# Shaping a nanobody against a DUF952 domain-containing protein

The surface this nanobody covers on its target, a DUF952 domain-containing protein, is built mostly from loops and helices. It includes an aromatic patch, a stretch rich in proline and several acidic side chains.

Target sequence: MGLIIHIAHPEHWQTAQTQGEYRPEGLEVEGFIHCSTVEQVIQVANAFYRGQHGLVLLVIDMERVRSPIKVEPPIHPNPEQADSVAEEQYPHIYGSLNLDAIVQVVDFSPNANGTFTLPAALKSV

Starting nanobody: QVQLVESGGGSVQAGGSLRLSCAASGSTFFIKTMGWYRQAPGKQRELVAAITSRGTTDYADFVKGRFTISRDNAKNTVYLQMNSLKPEDTAVYYCKAELSYGADTKNTPDYWGQGTQVTVSS

Co-folded model of the target and the binder:
């Protein structure tokens, strides 16, 4: 089971439900949608989304994604520095996200101190 | 979270050289830009030099030609080679790291080191 996670702003998710595909502003700027594994998502949330309310996690089945997926460093990889690339890699979706690839949408709210913890819905049993 | 540790400061006579280092630890894979700022007594903190993860550099006009910034991504370390130092370069030099995850993030956190003193005597 190849599940990956995307942190979405409520306005981008709301727009996607109306338009039938998910196209955040970052897709136009960077050419891909940033995703994480379940093991990576909280580090990202605490670094970049601290204290933000109304977010959702899009739980995505990689096998259902129509756009190409590339596992690579988290920010604009530099091909000229490929042999010095950081070891930690993140899934990136190179194109819009078809909504039928999203198998779960999970509310994602910060704790009182502004940090995030993994929602119970995503914890393995 | 990113921690920054500066080193290489000290005292030098005018015309001398110093090499500052700033080592980053923590969430370093997200660092897009590292740079050096300085603050002399009674002045505001000002940019000296910055370098992106792709190697693009930016220098303040007052240091062009004398200082060189470089970056070792494998060590998460940025260097400032300071040549032809002048008394007016005397300041506390601060390392800064600017993180990015993507254009859709609304927070772009910045982290600062504690500073290292550079003193240039006549």
């Amino acid at each position: 089971m190849g599940l990956i996670i995307h942190i979405a702003h409520p306005e981008h998710w709301q727009t996607a439900q109306t338009q039938g595909e998910y196209r955040p502003e970052g897709l136009e700027v960077e050419g891909f949608i940033h995703c994480s594994t379940v093991e990576q998502v909280i580090q990202v949330a605490n670094a970049f989304y601290r204290g933000q309310h109304g977010l959702v996690l899009l739980v995505i089945d990689m096998e259902r994604v129509r756009s190409p997926i590339k596992v690579e460093p988290p920010i604009h990889p530099n091909p000229e520095q490929a042999d010095s690339v950081a070891e930690e890699q993140y899934p990136h979706i190179y194109g819009s996200l078809n909504l039928d690839a999203i198998v779960q949408v999970v509310d994602f709210s910060p704790n009182a101190n502004g940090t995030f913890t993994l929602p119970a819905a995503l914890k393995s049993v | 979270q990113v921690q920054l540790v500066e080193s290489g400061g000290g005292s030098v006579q005018a015309g001398g050289s110093l090499r500052l280092s700033c080592a980053a630890s923590g969430s370093t894979f997200f660092i897009k830009t590292m740079g050096w700022y300085r603050q002399a007594p009674g002045k505001q903190r000002e940019l000296v030099a910055a370098i992106t993860s792709r190697g693009t550099t930016d220098y303040a006009d007052f240091v062009k030609g004398r200082f060189t910034i470089s970056r070792d991504n494998a060590k998460n370390t940025v260097y400032l080679q300071m040549n032809s130092l002048k008394p007016e370069d005397t300041a506390v030099y601060y390392c800064k790291a600017e993180l990015s995850y993507g254009a859709d993030t609304k927070n772009t956190p910045d982290y600062w080191g504690q500073g290292t003193q550079v003193t240039v005597s006549s």

Residues are numbered sequentially along each chain, not by an antibody scheme. Every structure and effect described here is computed rather than measured.

At the start, the binder's F30 in CDR1 and several CDR3 residues gather around target F48, while CDR2 lies beside target H76. Each step is compared with the reference, the best design so far.

## Step 1: L99->N

Should we expect L99->N to leave binding intact, or change it?

Prediction: Change it, for the worse.

In CDR3, L99 rests against target F48. With asparagine there, the binder cannot be placed reliably on the target. A polar amide is probably a poor substitute for leucine beside an aromatic ring. The starting design remains the reference.

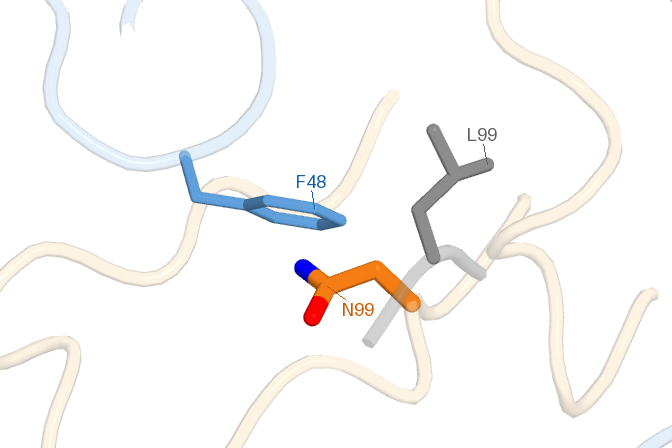
L99->N beside target F48, with the old side chain in gray, the new one in orange and the target's residues in blue. In every panel, a dashed line is a polar contact in that particular model; some don't hold up in repeat predictions, and the text doesn't count them.

## Step 2: S53->N + D104->S

If we make S53->N + D104->S, do we lose affinity?

Prediction: Yes, affinity falls.

S53 in CDR2 only grazes target I75 and Q81. D104 in CDR3 hydrogen-bonds to target H9 and the backbone of target E25 and G26, despite E25's like charge. The variant has no dependable binding geometry. Serine may be too short to keep the bonds to that backbone, but either swap could be responsible, and both are dropped.

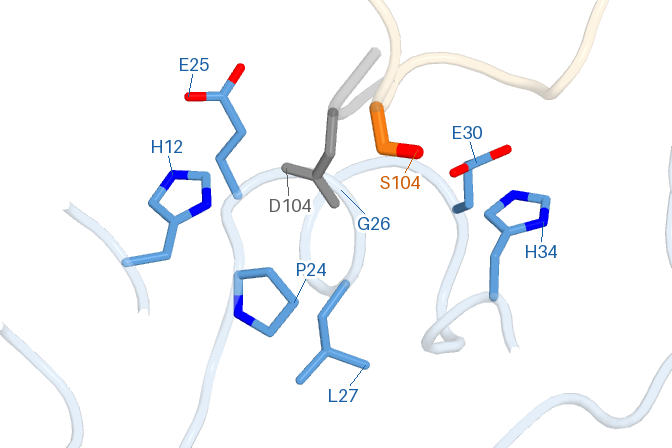
D104->S with target residues including H12, E25, G26 and E30.

## Step 3: R54->N

How would binding shift if the binder took on R54->N?

Prediction: It would probably not shift.

R54 in CDR2 lies against target H76 and hydrogen-bonds to its backbone. Asparagine instead meets target N78, bonding through its own backbone. One loop contact seems to substitute for another, and the reference keeps R54.

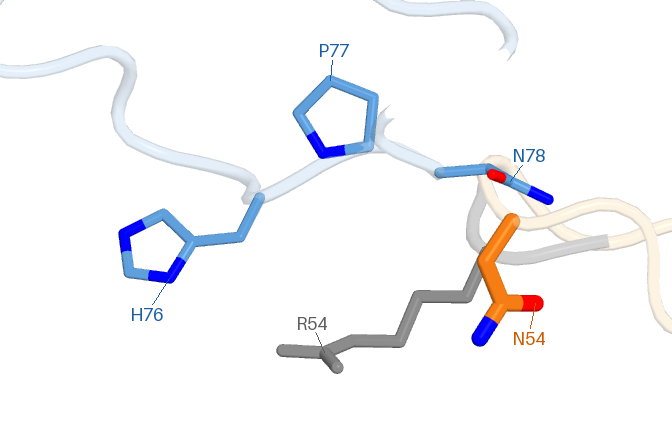
R54->N beside target H76, P77 and N78.

## Step 4: Y101->F + T105->I

If Y101->F + T105->I went into the binder, would the complex be more or less stable?

Prediction: Less stable.

In CDR3, Y101 sits among target H34, V44 and F48 and hydrogen-bonds to target S36, while T105 touches target F48 and Y49. Both swaps remove a hydroxyl, and isoleucine adds bulk. No trustworthy structure emerges to show which change matters, and neither is kept.

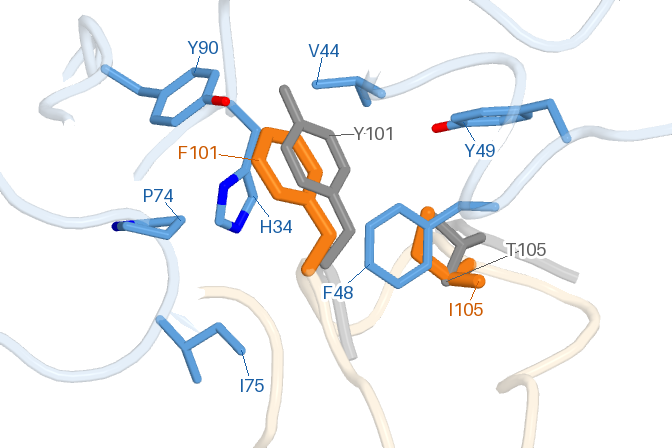
Y101->F + T105->I with target residues including H34, V44, F48 and Y49.

## Step 5: R54->K + D110->E

After R54->K + D110->E, how well does this binder bind?

Prediction: Probably better than before.

Both swaps preserve charge. Lysine loses arginine's hydrogen bond and just brushes target H76, while CDR3 position 110 has no lasting target contact with either side chain. Elsewhere, binder Y101 gains contact with target Y49 and loses its bond to target S36. These contacts do not readily explain the gain. The pair enters the reference.

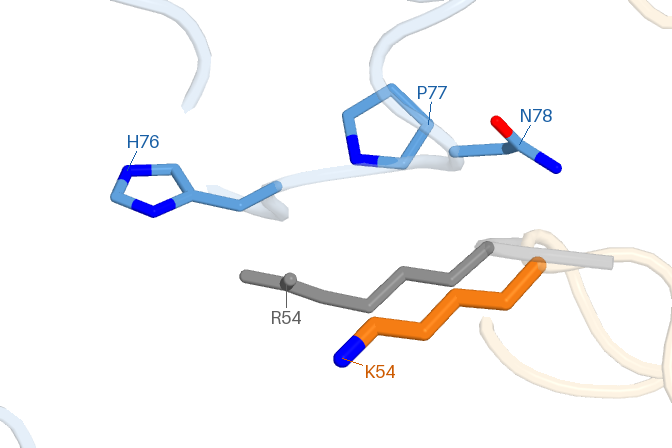
R54->K beside target H76, P77 and N78.

## Step 6: K54->N

Should we expect K54->N to change binding, or leave it intact?

Prediction: Leave it intact.

A glancing touch on target H76 gives way to contact with target N78. Positive charge appears dispensable at this CDR2 position. The reference retains K54.

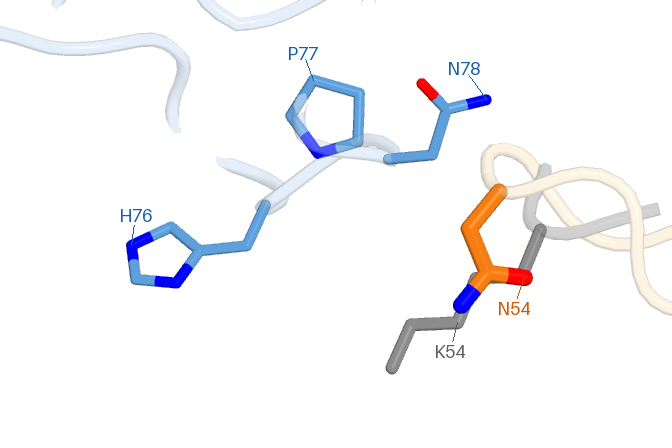
K54->N beside target H76, P77 and N78.

## Step 7: F30->L + D104->Q

Do we lose affinity by making F30->L + D104->Q?

Prediction: Yes, affinity falls sharply.

Binder F30 nestles against target F48, P74 and Y90, and binder D104 ties CDR3 to the target's backbone. The altered binder finds no convincing placement. Leucine lacks the flat ring and glutamine is longer than aspartate and uncharged, so either could spoil the fit. Both are discarded.

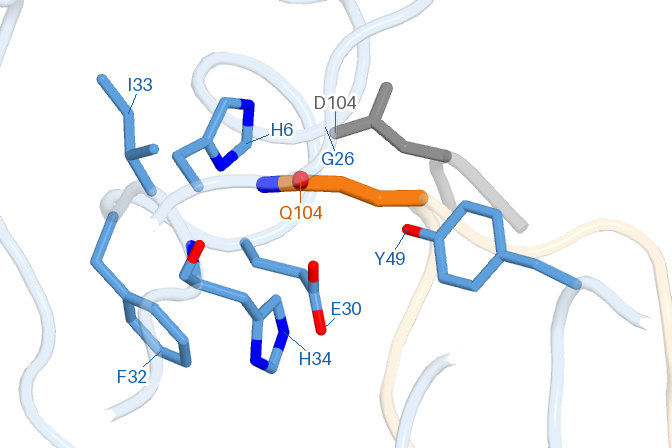
D104->Q with target residues including G26, E30, H34 and Y49.

## Step 8: S53->K + Y101->W

How would binding shift with S53->K + Y101->W?

Prediction: It would probably strengthen.

Binder S53 has no steady partner. Lysine stretches along target I75 and P77, hydrogen-bonds to the backbone of I75 and forms a salt bridge with target E87, while its main chain pairs with that of target N78.

In CDR3, tryptophan keeps tyrosine's contacts, and its larger ring also reaches target C35, P74 and Y90. Meanwhile, binder F30 picks up target Q43 and binder F29 loses target P74. Charge pairing and fuller nonpolar contact may both help, though their shares are unknown. Both swaps join the reference.

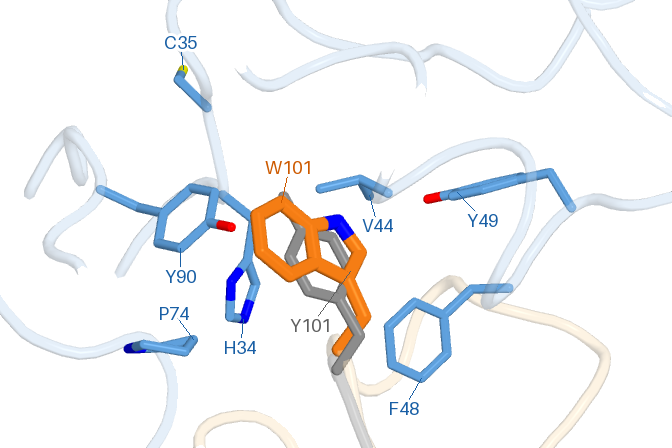
Y101->W among target H34, C35, V44, F48, Y49, P74 and Y90.

## Step 9: F30->I + P109->K

With F30->I + P109->K, would the complex be more or less stable?

Prediction: Much less stable.

Binder F30 now touches target Q43, V44, F48, P74 and Y90, and P109 in CDR3 leans on the same F48. The variant's position on the target is uncertain. Branched isoleucine may fill the ring's space poorly, and lysine brings charge to a nonpolar contact. The reference stands.

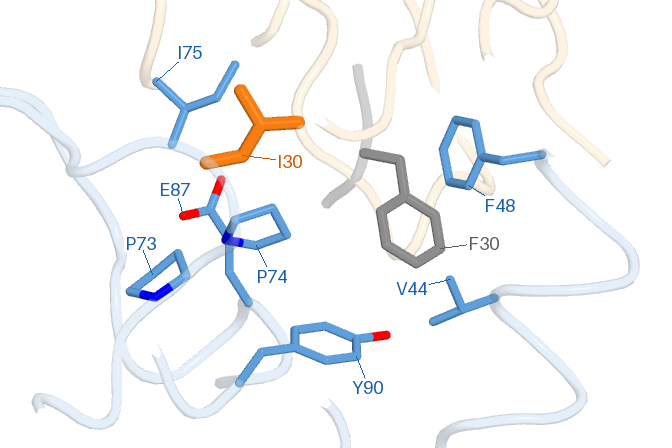
F30->I with target residues including V44, F48, P74 and Y90.

## Step 10: A103->I

After A103->I, how well does the nanobody bind?

Prediction: Probably about as well as before.

A103 in CDR3 touches target V29, and its backbone bonds to target E30. Isoleucine loses that bond but adds contact with target G26, and binder T105 gains a backbone bond to target Q52. Gains and losses may cancel, and alanine stays.

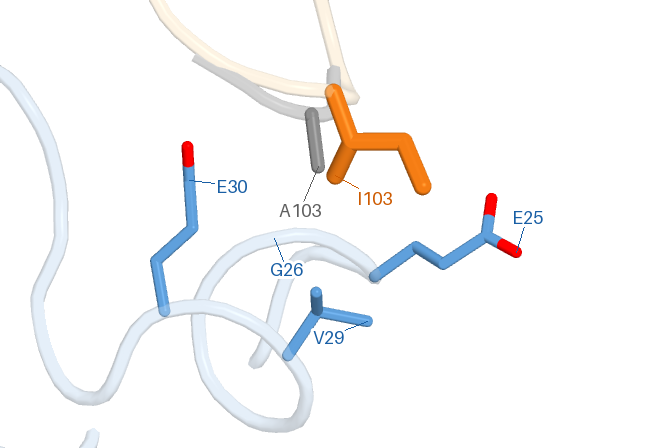
A103->I beside target E25, G26, V29 and E30.

## Step 11: G102->S

Should we expect binding to stay as it is under G102->S, or to change?

Prediction: To change, for the better.

G102 in CDR3 scarcely reaches target E30 and H34, whereas serine settles against H34. Binder A103 gains contact with target E30, though binder T105 loses target F48. A small side chain plausibly fills a gap and steadies the loop. The swap is carried forward.

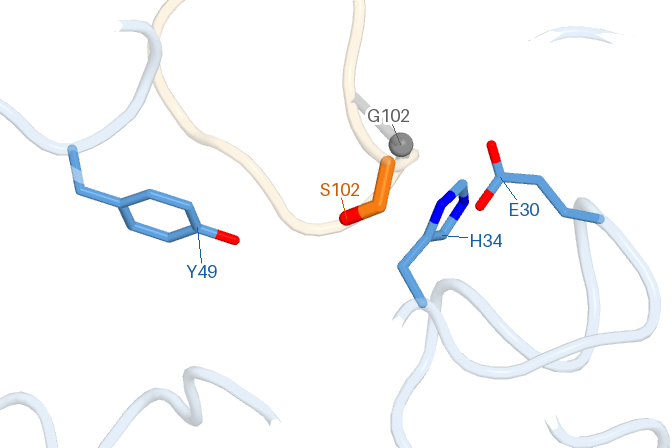
G102->S beside target E30, H34 and Y49.

## Step 12: F29->V

If we make F29->V, does it cost affinity?

Prediction: No, we gain affinity.

Either side chain at this CDR1 position touches target P74 and E88, so the ring seems unnecessary. The binder's framework residue N73 also regains a hydrogen bond to target Q81, perhaps because the smaller valine lets the binder settle differently. This becomes the reference.

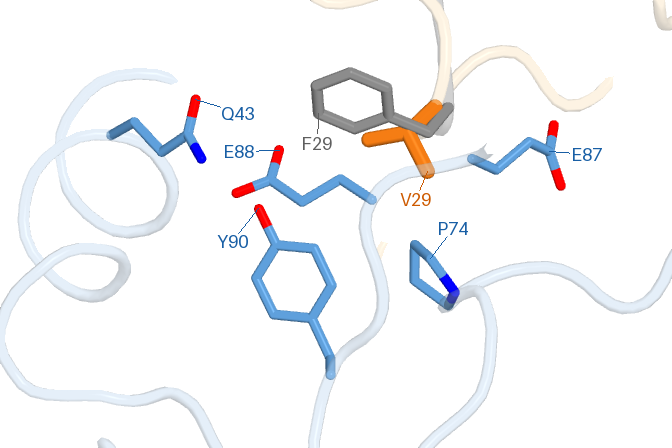
F29->V with target Q43, P74, E87, E88 and Y90.

## Step 13: S102->N + P109->I

How would binding shift if CDR3 took on S102->N + P109->I?

Prediction: It would likely weaken a great deal.

Asparagine still touches target H34, and isoleucine still touches target F48. Binder N102 and W101 even gain hydrogen bonds to target Y49, so the contacts do not explain the loss. Crowding at 102 or the loss of proline's rigidity might. Neither swap is kept.

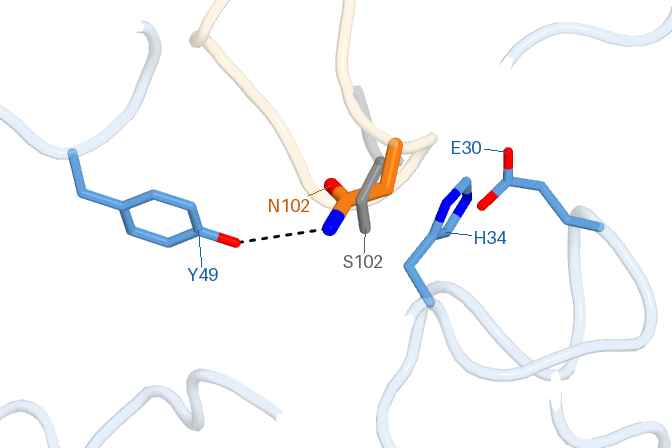
S102->N beside target E30, H34 and Y49.

## Step 14: V29->P + F30->Y

If V29->P + F30->Y went into CDR1, would the complex be more or less stable?

Prediction: Less stable.

Proline keeps valine's contacts with target P74 and E88. Tyrosine keeps most of phenylalanine's and adds hydrogen bonds to target Q43 and Y90. Burying a hydroxyl may cost more than those bonds repay, or proline may strain the loop. The reference is unchanged.

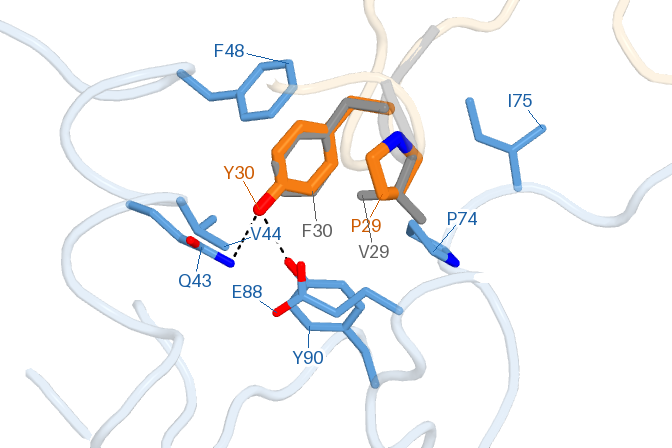
V29->P + F30->Y with target residues including Q43, F48, P74, E88 and Y90.

## Step 15: S102->H

How well does the binder bind after S102->H?

Prediction: Probably less well than before.

Histidine keeps serine's contact with target H34, and both it and binder W101 gain hydrogen bonds to target Y49. Binder D104 now presses against the like-charged target E25. This lone swap suggests that bulk at 102 disturbs CDR3 despite the extra bonds. Serine stays.

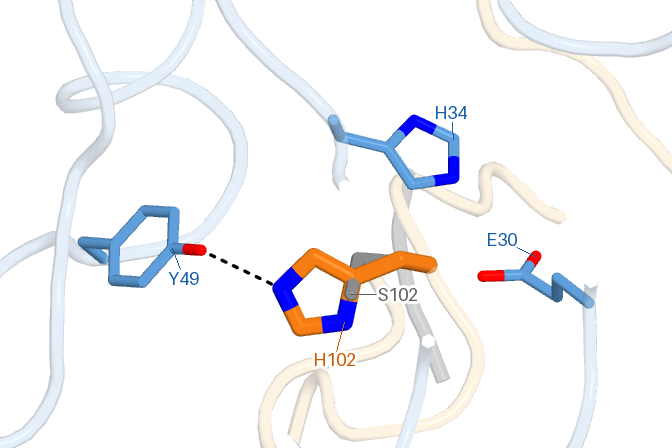
S102->H beside target E30, H34 and Y49.

## Step 16: K54->R

Should we expect K54->R to leave binding intact, or change it?

Prediction: Leave it intact.

Lysine rests on target H76, while arginine meets target P79 and bonds through its backbone to target N78. This CDR2 position again looks tolerant, which cautions against crediting lysine alone for step 5. The reference keeps K54.

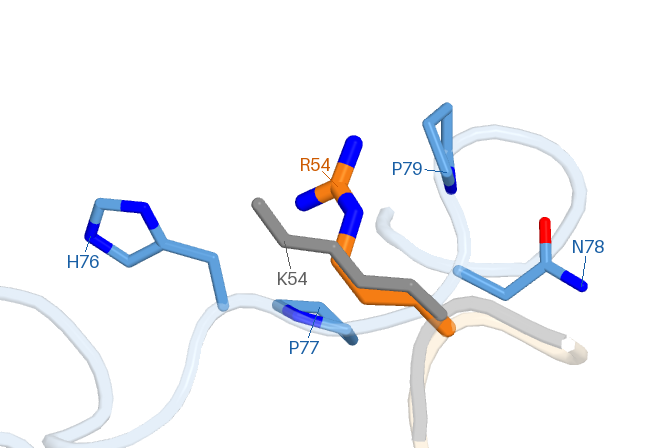
K54->R beside target H76, P77, N78 and P79.

## What this target wants from a binder

The best design overall comes from step 12 and carries F29->V + S53->K + R54->K + Y101->W + G102->S + D110->E. Its interface is modelled with confidence, and its predicted binding is far better than that of the starting design.

Final nanobody: QVQLVESGGGSVQAGGSLRLSCAASGSTVFIKTMGWYRQAPGKQRELVAAITKKGTTDYADFVKGRFTISRDNAKNTVYLQMNSLKPEDTAVYYCKAELSWSADTKNTPEYWGQGTQVTVSS

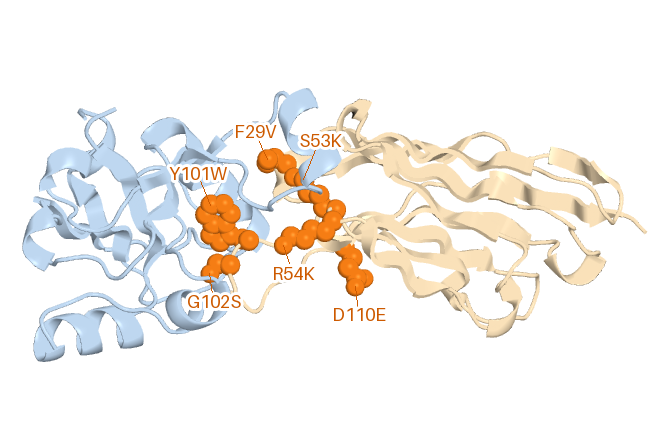
The whole final complex, with the target in pale blue, the binder in pale orange and the side chains that differ from the start as orange spheres.

The predictions favor nonpolar cover for the target patch around V44, F48, P74 and Y90, supplied by binder F30, L99, W101 and P109. Beside it, they favor valine over phenylalanine at binder position 29, and a small serine at 102 against target H34. Binder K53, which arrives together with W101, offers a long, positive side chain to target E87, while binder D104 holds the target's backbone near G26. Binder position 54 accepts arginine, lysine or asparagine, and 103 accepts alanine or isoleucine.

The predictions disfavor asparagine at binder position 99 and histidine at 102, and asparagine at 102 is also suspect. Every step that replaces binder F30, D104 or P109 fares worse, although each includes a second swap, so these residues are best kept even though their separate roles are unproven. Extra hydrogen bonds alone are a poor guide here, since designs can gain them and still lose predicted affinity.